# Nanobody Replacements at a Basic Face of Ribosomal Protein L18e

The site studied here held a single aromatic side chain, a phenylalanine on a helix, surrounded by arginines and lysines. It belonged to 50S ribosomal protein L18e from Candidatus Bathyarchaeota archaeon, a component of the large ribosomal subunit. The binder was a nanobody. All structures and all verdicts on binding below were computed by structure prediction; none was measured, and whether any of these designs truly binds is unknown.

Target sequence: MSRSPELRSRAARKVLLAVEESAKHSRFWKSVEEILSKSRSRRAEVNIGKIARLTKPGDKIVVPGKVLGGGSIKHAVTVAALSFSSTALNKLRAAGCNVMQIDEFAKVEPKGSGVKIIV

Starting nanobody sequence: QVQLQESGGGLVQAGGSLRLSCAASERSFSIEVMGWFRQGPGKEREFAAAILLGYGITYYADSVKGRFTISRDNDKNTVYLQMNSLKPDDTAVYYCAATEALGQADEIRPSDFDYWGQGTQVTVSS

Here is the predicted structure of the unmutated complex.
């Protein structure tokens, strides 16, 4: 069941507001803010297979959009996104990944040092 | 396999301008970031500018900010580096580079990029 446009807009605005605050003190979060702002009509959709190809164990990443369940991952990473498909959540958790919302991750990594952006 | 072709290098007087171009092959849809690195005499290769192709968001090293502008064509197969107010310290081999993910946005490094051009010489005379 797809979320209503209004509900998706409010959830995205909450994340955008949190990112905007972090962007005042972080070039990384400013970059995430810009991507989220420019991608409102066409959010990034990233399969876990792409995440697996582009990361090493222990990496931290932000997907400024939705993580989809295509492909596989065998190593643990920290992944923050706007949303995750149920298949993606299952596969990420099975690999030992730490899975978060972007606004939650901004609290834990306020500067974003060492964090990759995957789109 | 992605192939990168640079052009536009040359000799220019201090205060002058040059425009570099880099064309990427159409064979890789996975490329998300293109940019420019430079290597001056006796120096390490350093970041100059990058662009996130899908969104047009740009990144600059502090040393070139305000003087250099990176852009892309409408087809996102070619990026340009407009270099204004050139200084002798800008003398370097300029390398086009491409990769599938933006690394650390606050510290863009050569190790973050997978594909490299052959380089084009830029020489700025006083």
């Amino acid at each position: 069941m797809s979320r209503s446009p209004e509900l998706r807009s409010r959830a995205a605005r909450k994340v955008l507001l949190a990112v905007e605050e972090s962007a005042k003190h972080s070039r990384f979060w400013k970059s995430v803010e810009e991507i989220l702002s420019k991608s409102r009509s066409r959010r990034a959709e990233v399969n876990i297979g792409k995440i697996a190809r582009l990361t090493k164990p222990g990496d931290k990443i932000v997907v400024p959009g939705k993580v989809l369940g295509g492909g596989s991952i065998k190593h643990a990473v920290t992944v923050a996104a706007l949303s995750f498909s149920s298949t993606a959540l299952n596969k990420l958790r099975a690999a030992g990944c730490n899975v978060m919302q972007i606004d939650e991750f901004a609290k834990v990594e306020p500067k974003g040092s060492g964090v990759k952006i995957i789109v | 396999q992605v192939q990168l072709q640079e052009s536009g290098g040359g000799l220019v007087q201090a205060g002058g301008s040059l425009r570099l171009s880099c064309a990427a092959s159409e064979r890789s849809f996975s490329i998300e970031v293109m940019g420019w690195f430079r290597q001056g005499p006796g120096k390490e290769r350093e970041f100059a500018a990058a662009i996130l192709l899908g969104y047009g968001i740009t990144y600059y090293a502090d040393s070139v900010k305000g003087r250099f502008t990176i852009s892309r064509d409408n087809d996102k197969n070619t990026v340009y580096l407009q270099m204004n107010s050139l200084k002798p310290d800008d003398t370097a081999v300029y390398y086009c580079a491409a990769t599938e993910a933006l690394g650390q946005a606050d510290e863009i490094r050569p190790s973050d990029f997978d594909y490299w051009g052959q380089g084009t010489q830029v020489t700025v005379s006083s």

Residues are numbered sequentially along each chain as shown, not by an antibody scheme.

## The starting interface

In the starting model, all three binding loops of the nanobody reached the target. In CDR1, Glu32 formed a salt bridge with target Lys50 and touched target Val119. In CDR2, Leu52, Tyr55 and Ile57 gathered around target Ile35, a greasy spot on a helix, while Tyr59 hydrogen-bonded to target Ser31. In CDR3, Glu100 paired with target Arg53, and Leu102 lay against target Ile117, with their backbones hydrogen-bonded. Gln104 reached the backbone of target Gly114, and Ala105 rested on Phe28, the lone aromatic of the site.

Each mutant below was built on the working design, meaning the best design up to that point, and compared with it.

## Methionine in place of Leu102

Leu102 sat in CDR3, its side chain against target Ile117 and its backbone hydrogen-bonded to the same strand residue. The replacement kept a hydrophobic side chain but exchanged a branched one for a longer, unbranched one.

The mutant was predicted to bind worse, and the starting nanobody remained the working design. Met102 kept both contacts with Ile117, so the contacts do not explain the loss.

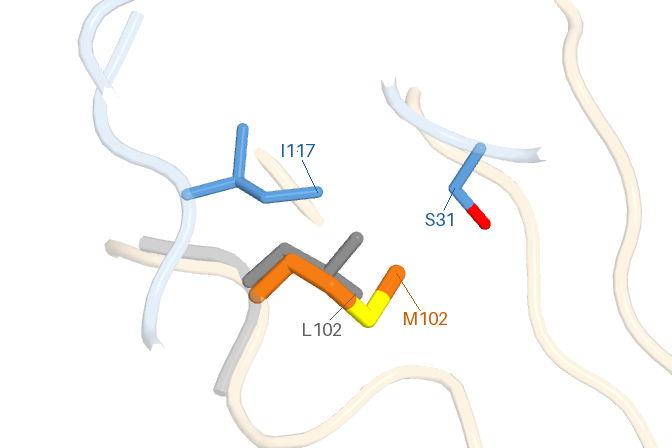
Close-up of methionine in place of Leu102, with the old side chain in gray, the new one in orange, and target residues Ser31 and Ile117 in blue. Each close-up shows one of several predicted models, with close polar atoms joined by dashes; the description keeps to bonds found in a majority of the models.

## Valine in place of Gly103 and asparagine in place of Ala105

These two CDR3 positions were changed together. Gly103 had only slight contact with target Val115, Lys116 and Ile117, while Ala105 rested on Phe28.

The double mutant was predicted to strengthen binding, and it became the working design. Val103 now lay against target Gly114 and Lys116, and the Asn105 side chain hydrogen-bonded to the backbone of Gly114. Nearby, Gln104 left Gly114 for Phe28, and the backbone of Asp106 gained a hydrogen bond to target Arg27. A larger side chain at 103 and a polar one at 105 probably both suited this stretch, but the pair was never separated, so neither can take the credit alone.

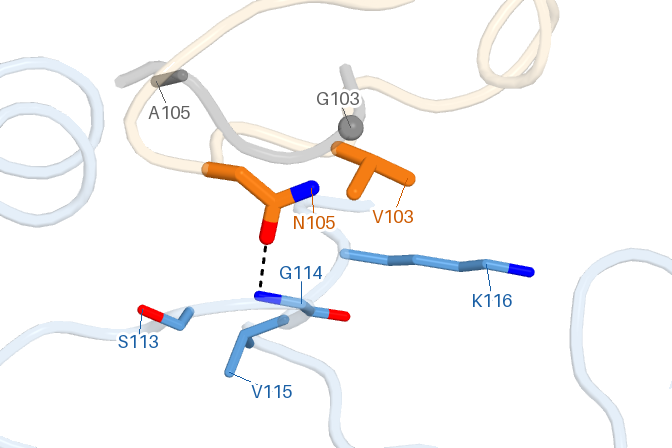
Close-up of valine in place of Gly103 and asparagine in place of Ala105, with the old binder laid onto the new pose, near target residues Ser113, Gly114, Val115 and Lys116.

## Isoleucine in place of Gln104

In the working design, Gln104 lay on target Phe28 and hydrogen-bonded to target Ser31. The replacement removed the polar group and put a branched hydrophobic side chain in its place.

This mutant was favored by the calculation and was carried forward as the working design. Ile104 covered both Phe28 and Arg27 but gave up the bond to Ser31. The likely reason is that a hydrophobic side chain suits an aromatic neighbor better than an amide does, by enough to outweigh one lost hydrogen bond.

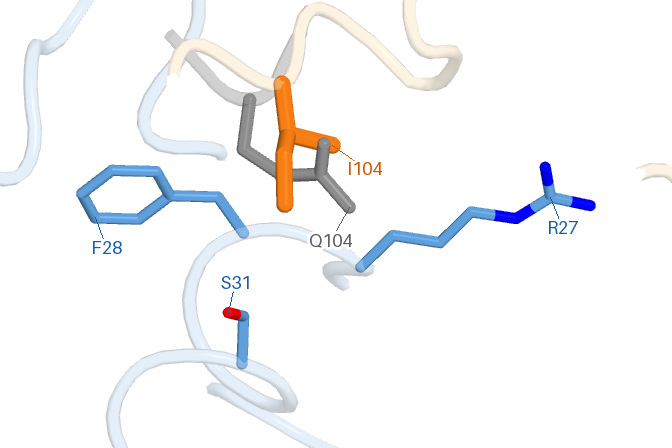
Close-up of isoleucine in place of Gln104, near target residues Arg27, Phe28 and Ser31.

## Asparagine in place of Ser30 and of Val103

Ser30, in CDR1, only grazed target Arg53. Val103, in CDR3, lay against Gly114 and Lys116. Both became asparagine.

The double mutant was computed to be strongly unfavorable, so the working design stood. Asn30 touched Arg53 as lightly as serine had, whereas Asn103 lost its contacts with Gly114 and Lys116 and kept only a faint one with Val115. The loss of hydrophobic surface at 103 is the more visible change, though the two replacements were not tested apart.

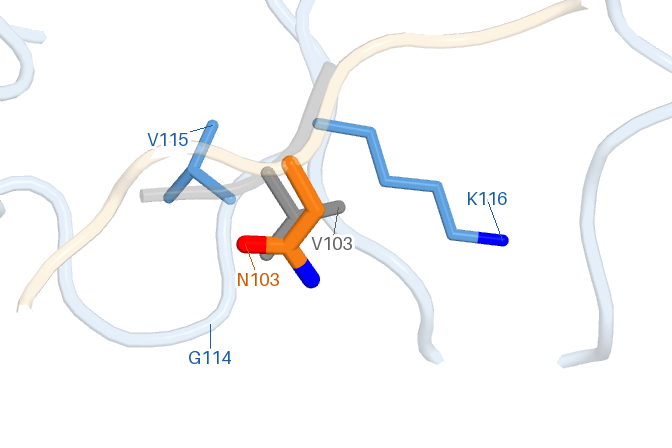
Close-up of asparagine in place of Val103, near target residues Gly114, Val115 and Lys116.

## Tryptophan in place of Ala101

Ala101, early in CDR3, made light contact with target Lys116, Ile117 and Ile118. The replacement put the largest natural side chain where one of the smallest had been.

The calculation disfavored it heavily, and the working design was unchanged. Trp101 did gain contact with target Leu54 and Lys116, but Asn105 lost its hydrogen bond to the backbone of Gly114. The bulky ring probably disturbed the rest of the loop, costing more than its own contacts returned.

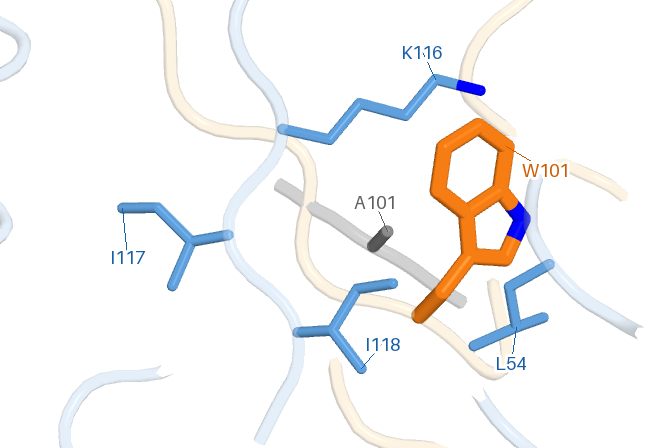
Close-up of tryptophan in place of Ala101, near target residues Leu54, Lys116, Ile117 and Ile118.

## Threonine in place of Val103 and phenylalanine in place of Ile104

Val103 lay against Gly114 and Lys116, and Ile104 against Arg27 and Phe28. Threonine is close to valine in size but carries a hydroxyl; phenylalanine is larger than isoleucine and aromatic.

Together they were predicted to weaken binding, and neither was kept. The new contacts looked plentiful. Thr103 stayed on Gly114 and hydrogen-bonded to Lys116, Phe104 touched Phe28 and Ser31 and formed backbone hydrogen bonds with Gly114 and Val115, and Asn105 reached Ser113. The contacts therefore do not account for the result, and the pair leaves open which replacement did the harm.

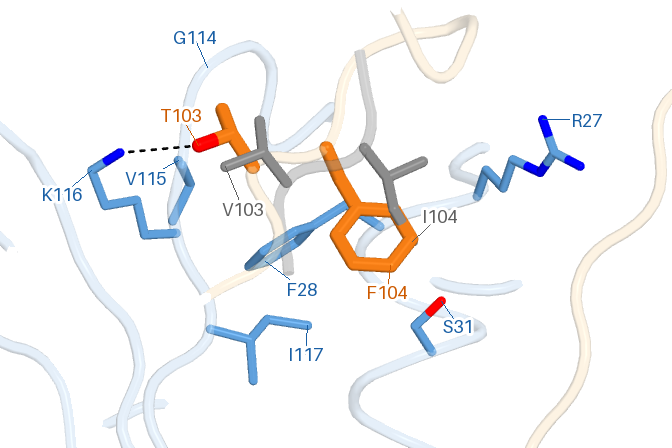
Close-up of threonine in place of Val103 and phenylalanine in place of Ile104, near target residues including Arg27, Phe28, Ser31, Gly114 and Lys116.

## Aspartate in place of Ser30 and tyrosine in place of Glu32

Both positions lie in CDR1. Ser30 grazed Arg53; Glu32 held its salt bridge with Lys50 and touched Val119. One replacement added an acid and the other removed one.

The double mutant was predicted to bind far more weakly, and the working design remained in place. Neither Asp30 nor Tyr32 kept a lasting contact with the target, although Tyr55 picked up contact with target Lys38. Losing the acid opposite Lys50 may have contributed, but the two replacements cannot be told apart here.

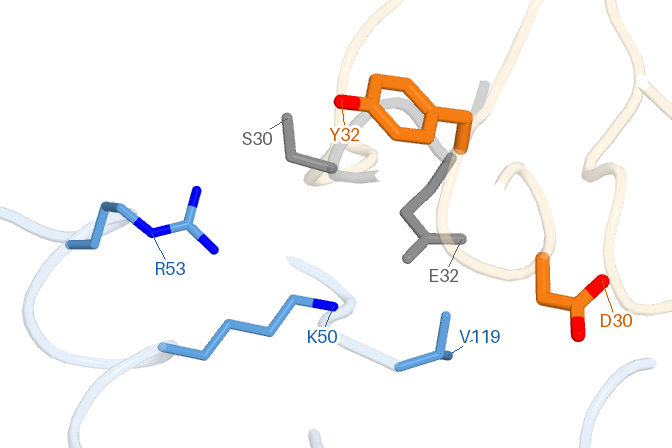
Close-up of aspartate in place of Ser30 and tyrosine in place of Glu32, near target residues Lys50, Arg53 and Val119.

## Serine in place of Gly54 and aspartate in place of Gly56

These CDR2 glycines flank Tyr55, and neither had a lasting contact with the target. The first replacement added a small polar side chain, the second a negative charge.

This mutant was predicted to bind better, and both replacements entered the working design. The backbone of Ser54 hydrogen-bonded to target Arg42, and Asp56 came into light contact with Lys38. An acid close to a lysine is a plausible source of gain, as is a loop less flexible than one with two glycines, but the replacements were not tested singly.

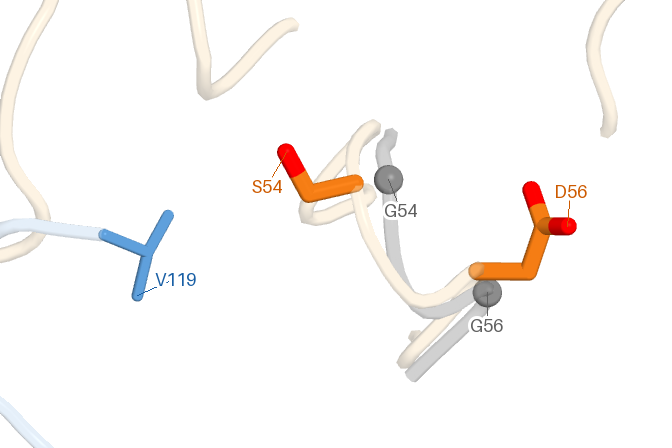
Close-up of serine in place of Gly54 and aspartate in place of Gly56, near target residue Val119.

## Proline in place of Asn105

The side chain of Asn105 hydrogen-bonded to the backbone of target Gly114. Proline cannot offer that polar group, and its ring restricts the backbone.

The mutant was computed to be highly unfavorable and was dropped. Pro105 had only a faint contact with Arg27. Losses spread beyond it: Val103 came away from Gly114, the backbone of Asp106 lost its bond to Arg27, and Tyr55 lost a hydrogen bond to the backbone of target Ala44. The rigid ring probably forced a different loop shape as well as removing the amide.

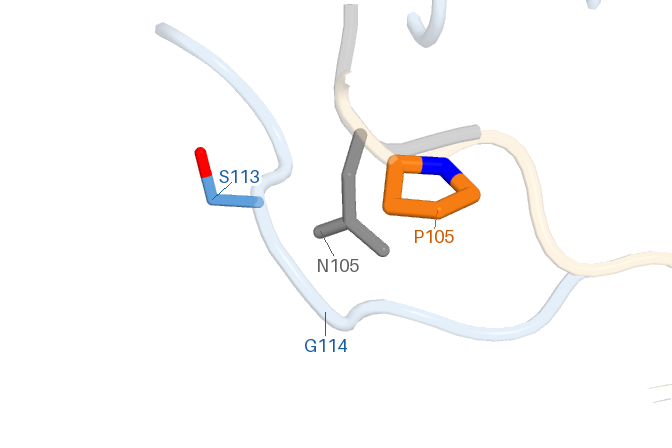
Close-up of proline in place of Asn105, near target residues Ser113 and Gly114.

## Glutamine in place of Ser30 and tyrosine in place of Ser54

Ser30 still only grazed Arg53, and Ser54 met Arg42 through its backbone. Both replacements were larger than the serines they displaced.

The double mutant was predicted to bind worse, leaving the working design as it was. Gln30 made no lasting contact. Tyr54 kept the backbone bond to Arg42 and also laid its side chain on that arginine, so added contact did not bring a predicted gain. The contacts give no clear reason.

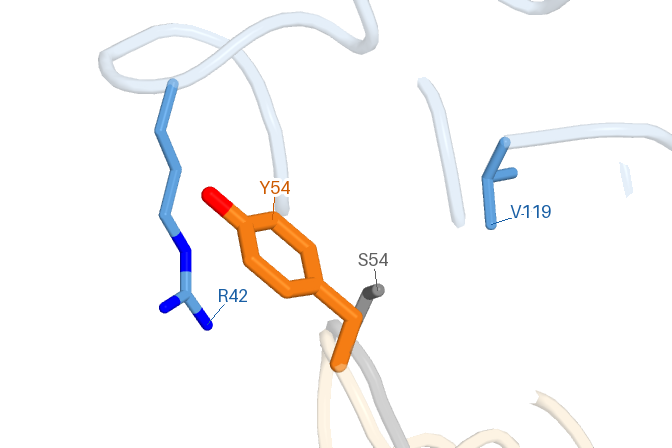
Close-up of tyrosine in place of Ser54, near target residues Arg42 and Val119.

## Serine in place of Ile104 and glutamate in place of Asn105

Ile104 covered Arg27 and Phe28, while Asn105 hydrogen-bonded to the backbone of Gly114. The first replacement was smaller and polar; the second turned a neutral amide into an acid.

The pair was strongly disfavored by the calculation, and the working design was retained. Ser104 gained hydrogen bonds along Gly114 and Val115 and still touched Phe28, but left Arg27. Glu105 scarcely met Gly114, and Val103 lost both of its contacts. The shortfall in hydrophobic cover probably mattered more than the extra hydrogen bonds, though the two replacements remain entangled.

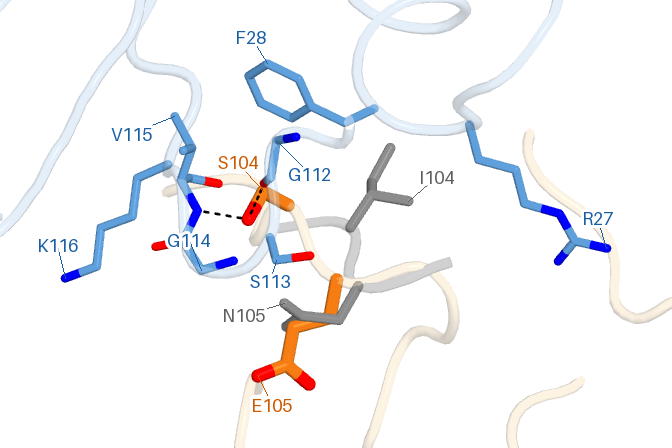
Close-up of serine in place of Ile104 and glutamate in place of Asn105, near target residues including Arg27, Phe28, Gly114, Val115 and Lys116.

## Proline in place of Ser30 and alanine in place of Leu102

Ser30 grazed Arg53. Leu102 filled the space against Ile117 and was also joined to it through the backbone. Alanine could keep the backbone link but had little side chain to offer.

Binding was predicted to be much weaker, and the working design held. Ala102 kept only the backbone bond to Ile117, and Pro30 had no lasting contact. Tyr55 lost its hydrogen bonds to the backbones of Arg42 and Ala44, and Ile104 came off Phe28. The missing bulk at 102 is a likely contributor, with the effect of Pro30 unresolved.

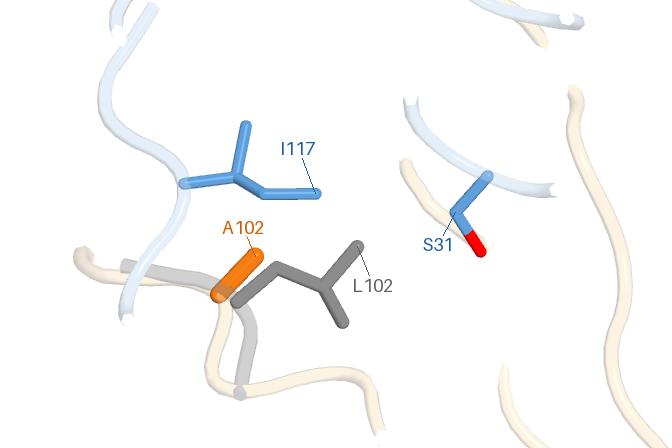
Close-up of alanine in place of Leu102, near target residues Ser31 and Ile117.

## Glutamine in place of Glu100 and alanine in place of Asp106

By this stage Glu100 rested on target Leu54 and no longer showed its original salt bridge with Arg53. Asp106 hydrogen-bonded to Arg27 through its backbone. Both replacements removed a negative charge.

The calculation found no clear change, and the working design was kept. Gln100 stayed on Leu54, and Ala106 only brushed Arg27. The salt bridge between Glu32 and Lys50 also disappeared from the model. Neither acid's charge seems to have been essential, unless two opposing effects canceled.

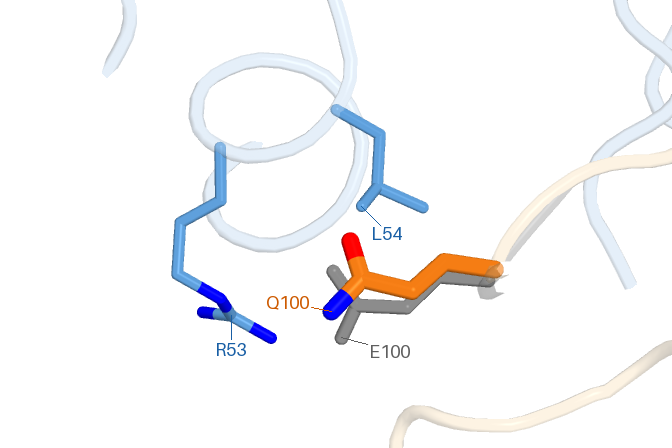
Close-up of glutamine in place of Glu100, near target residues Arg53 and Leu54.

## Threonine in place of Ser54

Ser54 met Arg42 through its backbone. Threonine kept the hydroxyl and added a methyl group.

The mutant was predicted to bind about as well as the working design, which was not replaced. Thr54 preserved the backbone bond to Arg42, while Asp106 lost its own to Arg27. With the key contact carried by the backbone, so small a change in side chain probably mattered little.

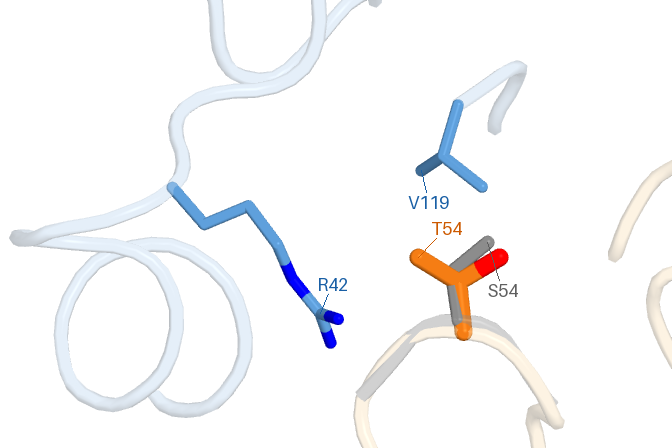
Close-up of threonine in place of Ser54, near target residues Arg42 and Val119.

## Glycine in place of Asp106

The contact of Asp106 with Arg27 ran through its backbone. This replacement removed the whole side chain, and the charge with it.

Predicted binding was essentially unchanged, and the working design stayed. Gly106 only skimmed Arg27. Asn105 exchanged its bond to the Gly114 backbone for one to Ser113, and the Glu32 salt bridge with Lys50 was again absent. The Asp106 side chain was probably not contributing much.

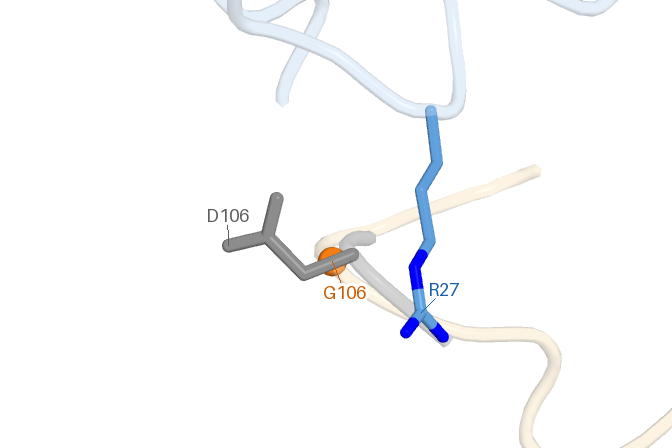
Close-up of glycine in place of Asp106, near target residue Arg27.

## Arginine in place of Ser30 and glycine in place of Leu52

Ser30 grazed Arg53, and Leu52, in CDR2, lay against target Ile35. One replacement added a positive charge; the other removed a hydrophobic side chain.

The double mutant was computed to be unfavorable and was set aside. Arg30 lay on Arg53, placing like charges close together, and Gly52 left Ile35 uncovered on its side. The Glu32 salt bridge was lost, as was the side-chain contact of Leu102 with Ile117. Charge repulsion and lost hydrophobic cover are both reasonable explanations, and the pair does not rank them.

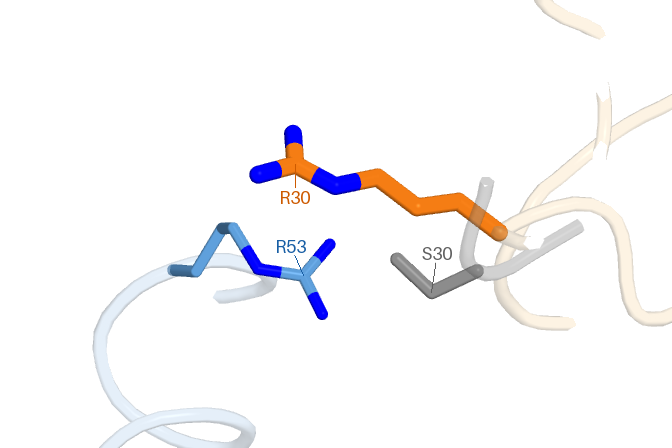
Close-up of arginine in place of Ser30, near target residue Arg53.

## Lysine in place of Ile57 and asparagine in place of Tyr59

Ile57 touched target Glu34, Ile35 and Lys38. Tyr59 lay on Ser31 and hydrogen-bonded to it. The replacements put a charge at the first position and a small amide at the second.

The mutant was predicted to bind far worse, and the working design was unaffected. The modelled placement became too uncertain for contacts at either position to be read. Losing two large, largely nonpolar side chains at once probably removed much of what anchored CDR2, but their shares are unknown.

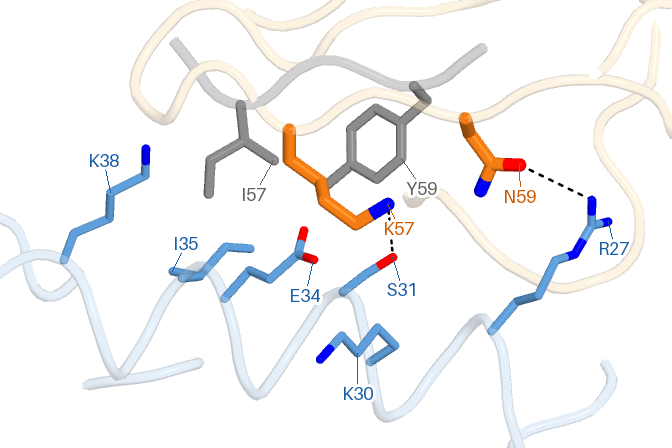
Close-up of lysine in place of Ile57 and asparagine in place of Tyr59, near target residues including Ser31, Glu34, Ile35 and Lys38.

## Tryptophan in place of Val103

Val103 lay against Gly114 and Lys116. The replacement stayed hydrophobic but was far larger, and it was made alone.

It was heavily disfavored by the calculation, and the working design stood. Trp103 touched the same two target residues, and Tyr55 gained contact with Lys38. Since no contact was lost, the list of contacts does not explain the result; too much bulk for the space is one possibility.

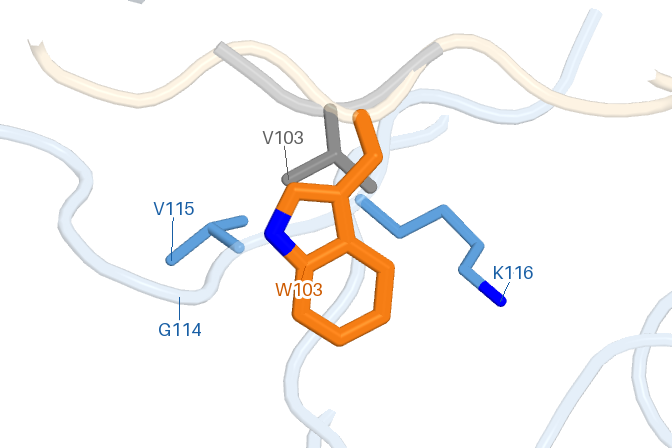
Close-up of tryptophan in place of Val103, near target residues Gly114, Val115 and Lys116.

## The best design

The best design overall was the one that took serine at 54 and aspartate at 56, on top of valine at 103, isoleucine at 104 and asparagine at 105. It was predicted to bind far better than the starting nanobody, and its modelled interface was confident.

Best nanobody sequence: QVQLQESGGGLVQAGGSLRLSCAASERSFSIEVMGWFRQGPGKEREFAAAILLSYDITYYADSVKGRFTISRDNDKNTVYLQMNSLKPDDTAVYYCAATEALVINDEIRPSDFDYWGQGTQVTVSS

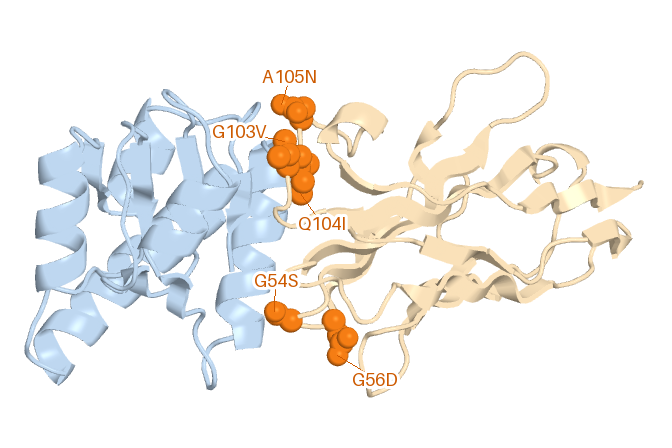
The whole final complex, with the target in pale blue, the binder in pale orange, and the side chains that differ from the start as orange spheres.

## What this target wants from a binder

The predictions favored a hydrophobic core with polar contacts at its edges. In CDR3, position 102 favored leucine against target Ile117: methionine alone was worse, and alanine, tested with a second change, was much worse. Position 103 favored valine, a compact hydrophobic residue. Tryptophan alone was far worse there, and asparagine and threonine appeared only in losing pairs. Position 104 favored isoleucine over Phe28 and Arg27, a clear gain over glutamine; phenylalanine and serine also fared worse, but each came with another change.

Position 105 favored asparagine, whose side chain could reach the backbone of Gly114. Proline alone was strongly unfavorable, and glutamate fell within a poor pair. Position 101 favored a small residue, since tryptophan cost a great deal.

In CDR2, Leu52, Tyr55, Ile57 and Tyr59 supplied the hydrophobic and aromatic cover around Ile35 and Ser31. Tyr55 was never varied, and the others were changed only in pairs, so keeping them is sensible but their separate worth is untested. Serine at 54 and aspartate at 56 helped as a pair. Threonine served equally well at 54, while tyrosine there came with a loss shared with another change.

Charge calls for more caution. The target face is rich in lysine and arginine, which makes acids a natural choice, and replacing Glu32 was part of a badly losing pair. Yet the salt bridge from Glu32 to Lys50 vanished in two mutants whose predicted binding hardly moved, so its value is uncertain. Asp106 tolerated glycine, and its bond to Arg27 appeared dispensable. At position 30, serine was never improved upon, but every replacement there came with another change.

Overall, the predictions favored filling the greasy patches with side chains of fitting size, keeping asparagine near Gly114, and avoiding oversized rings at 101 and 103, proline at 105, and polar replacements within the hydrophobic core. More contacts did not reliably mean better predicted binding.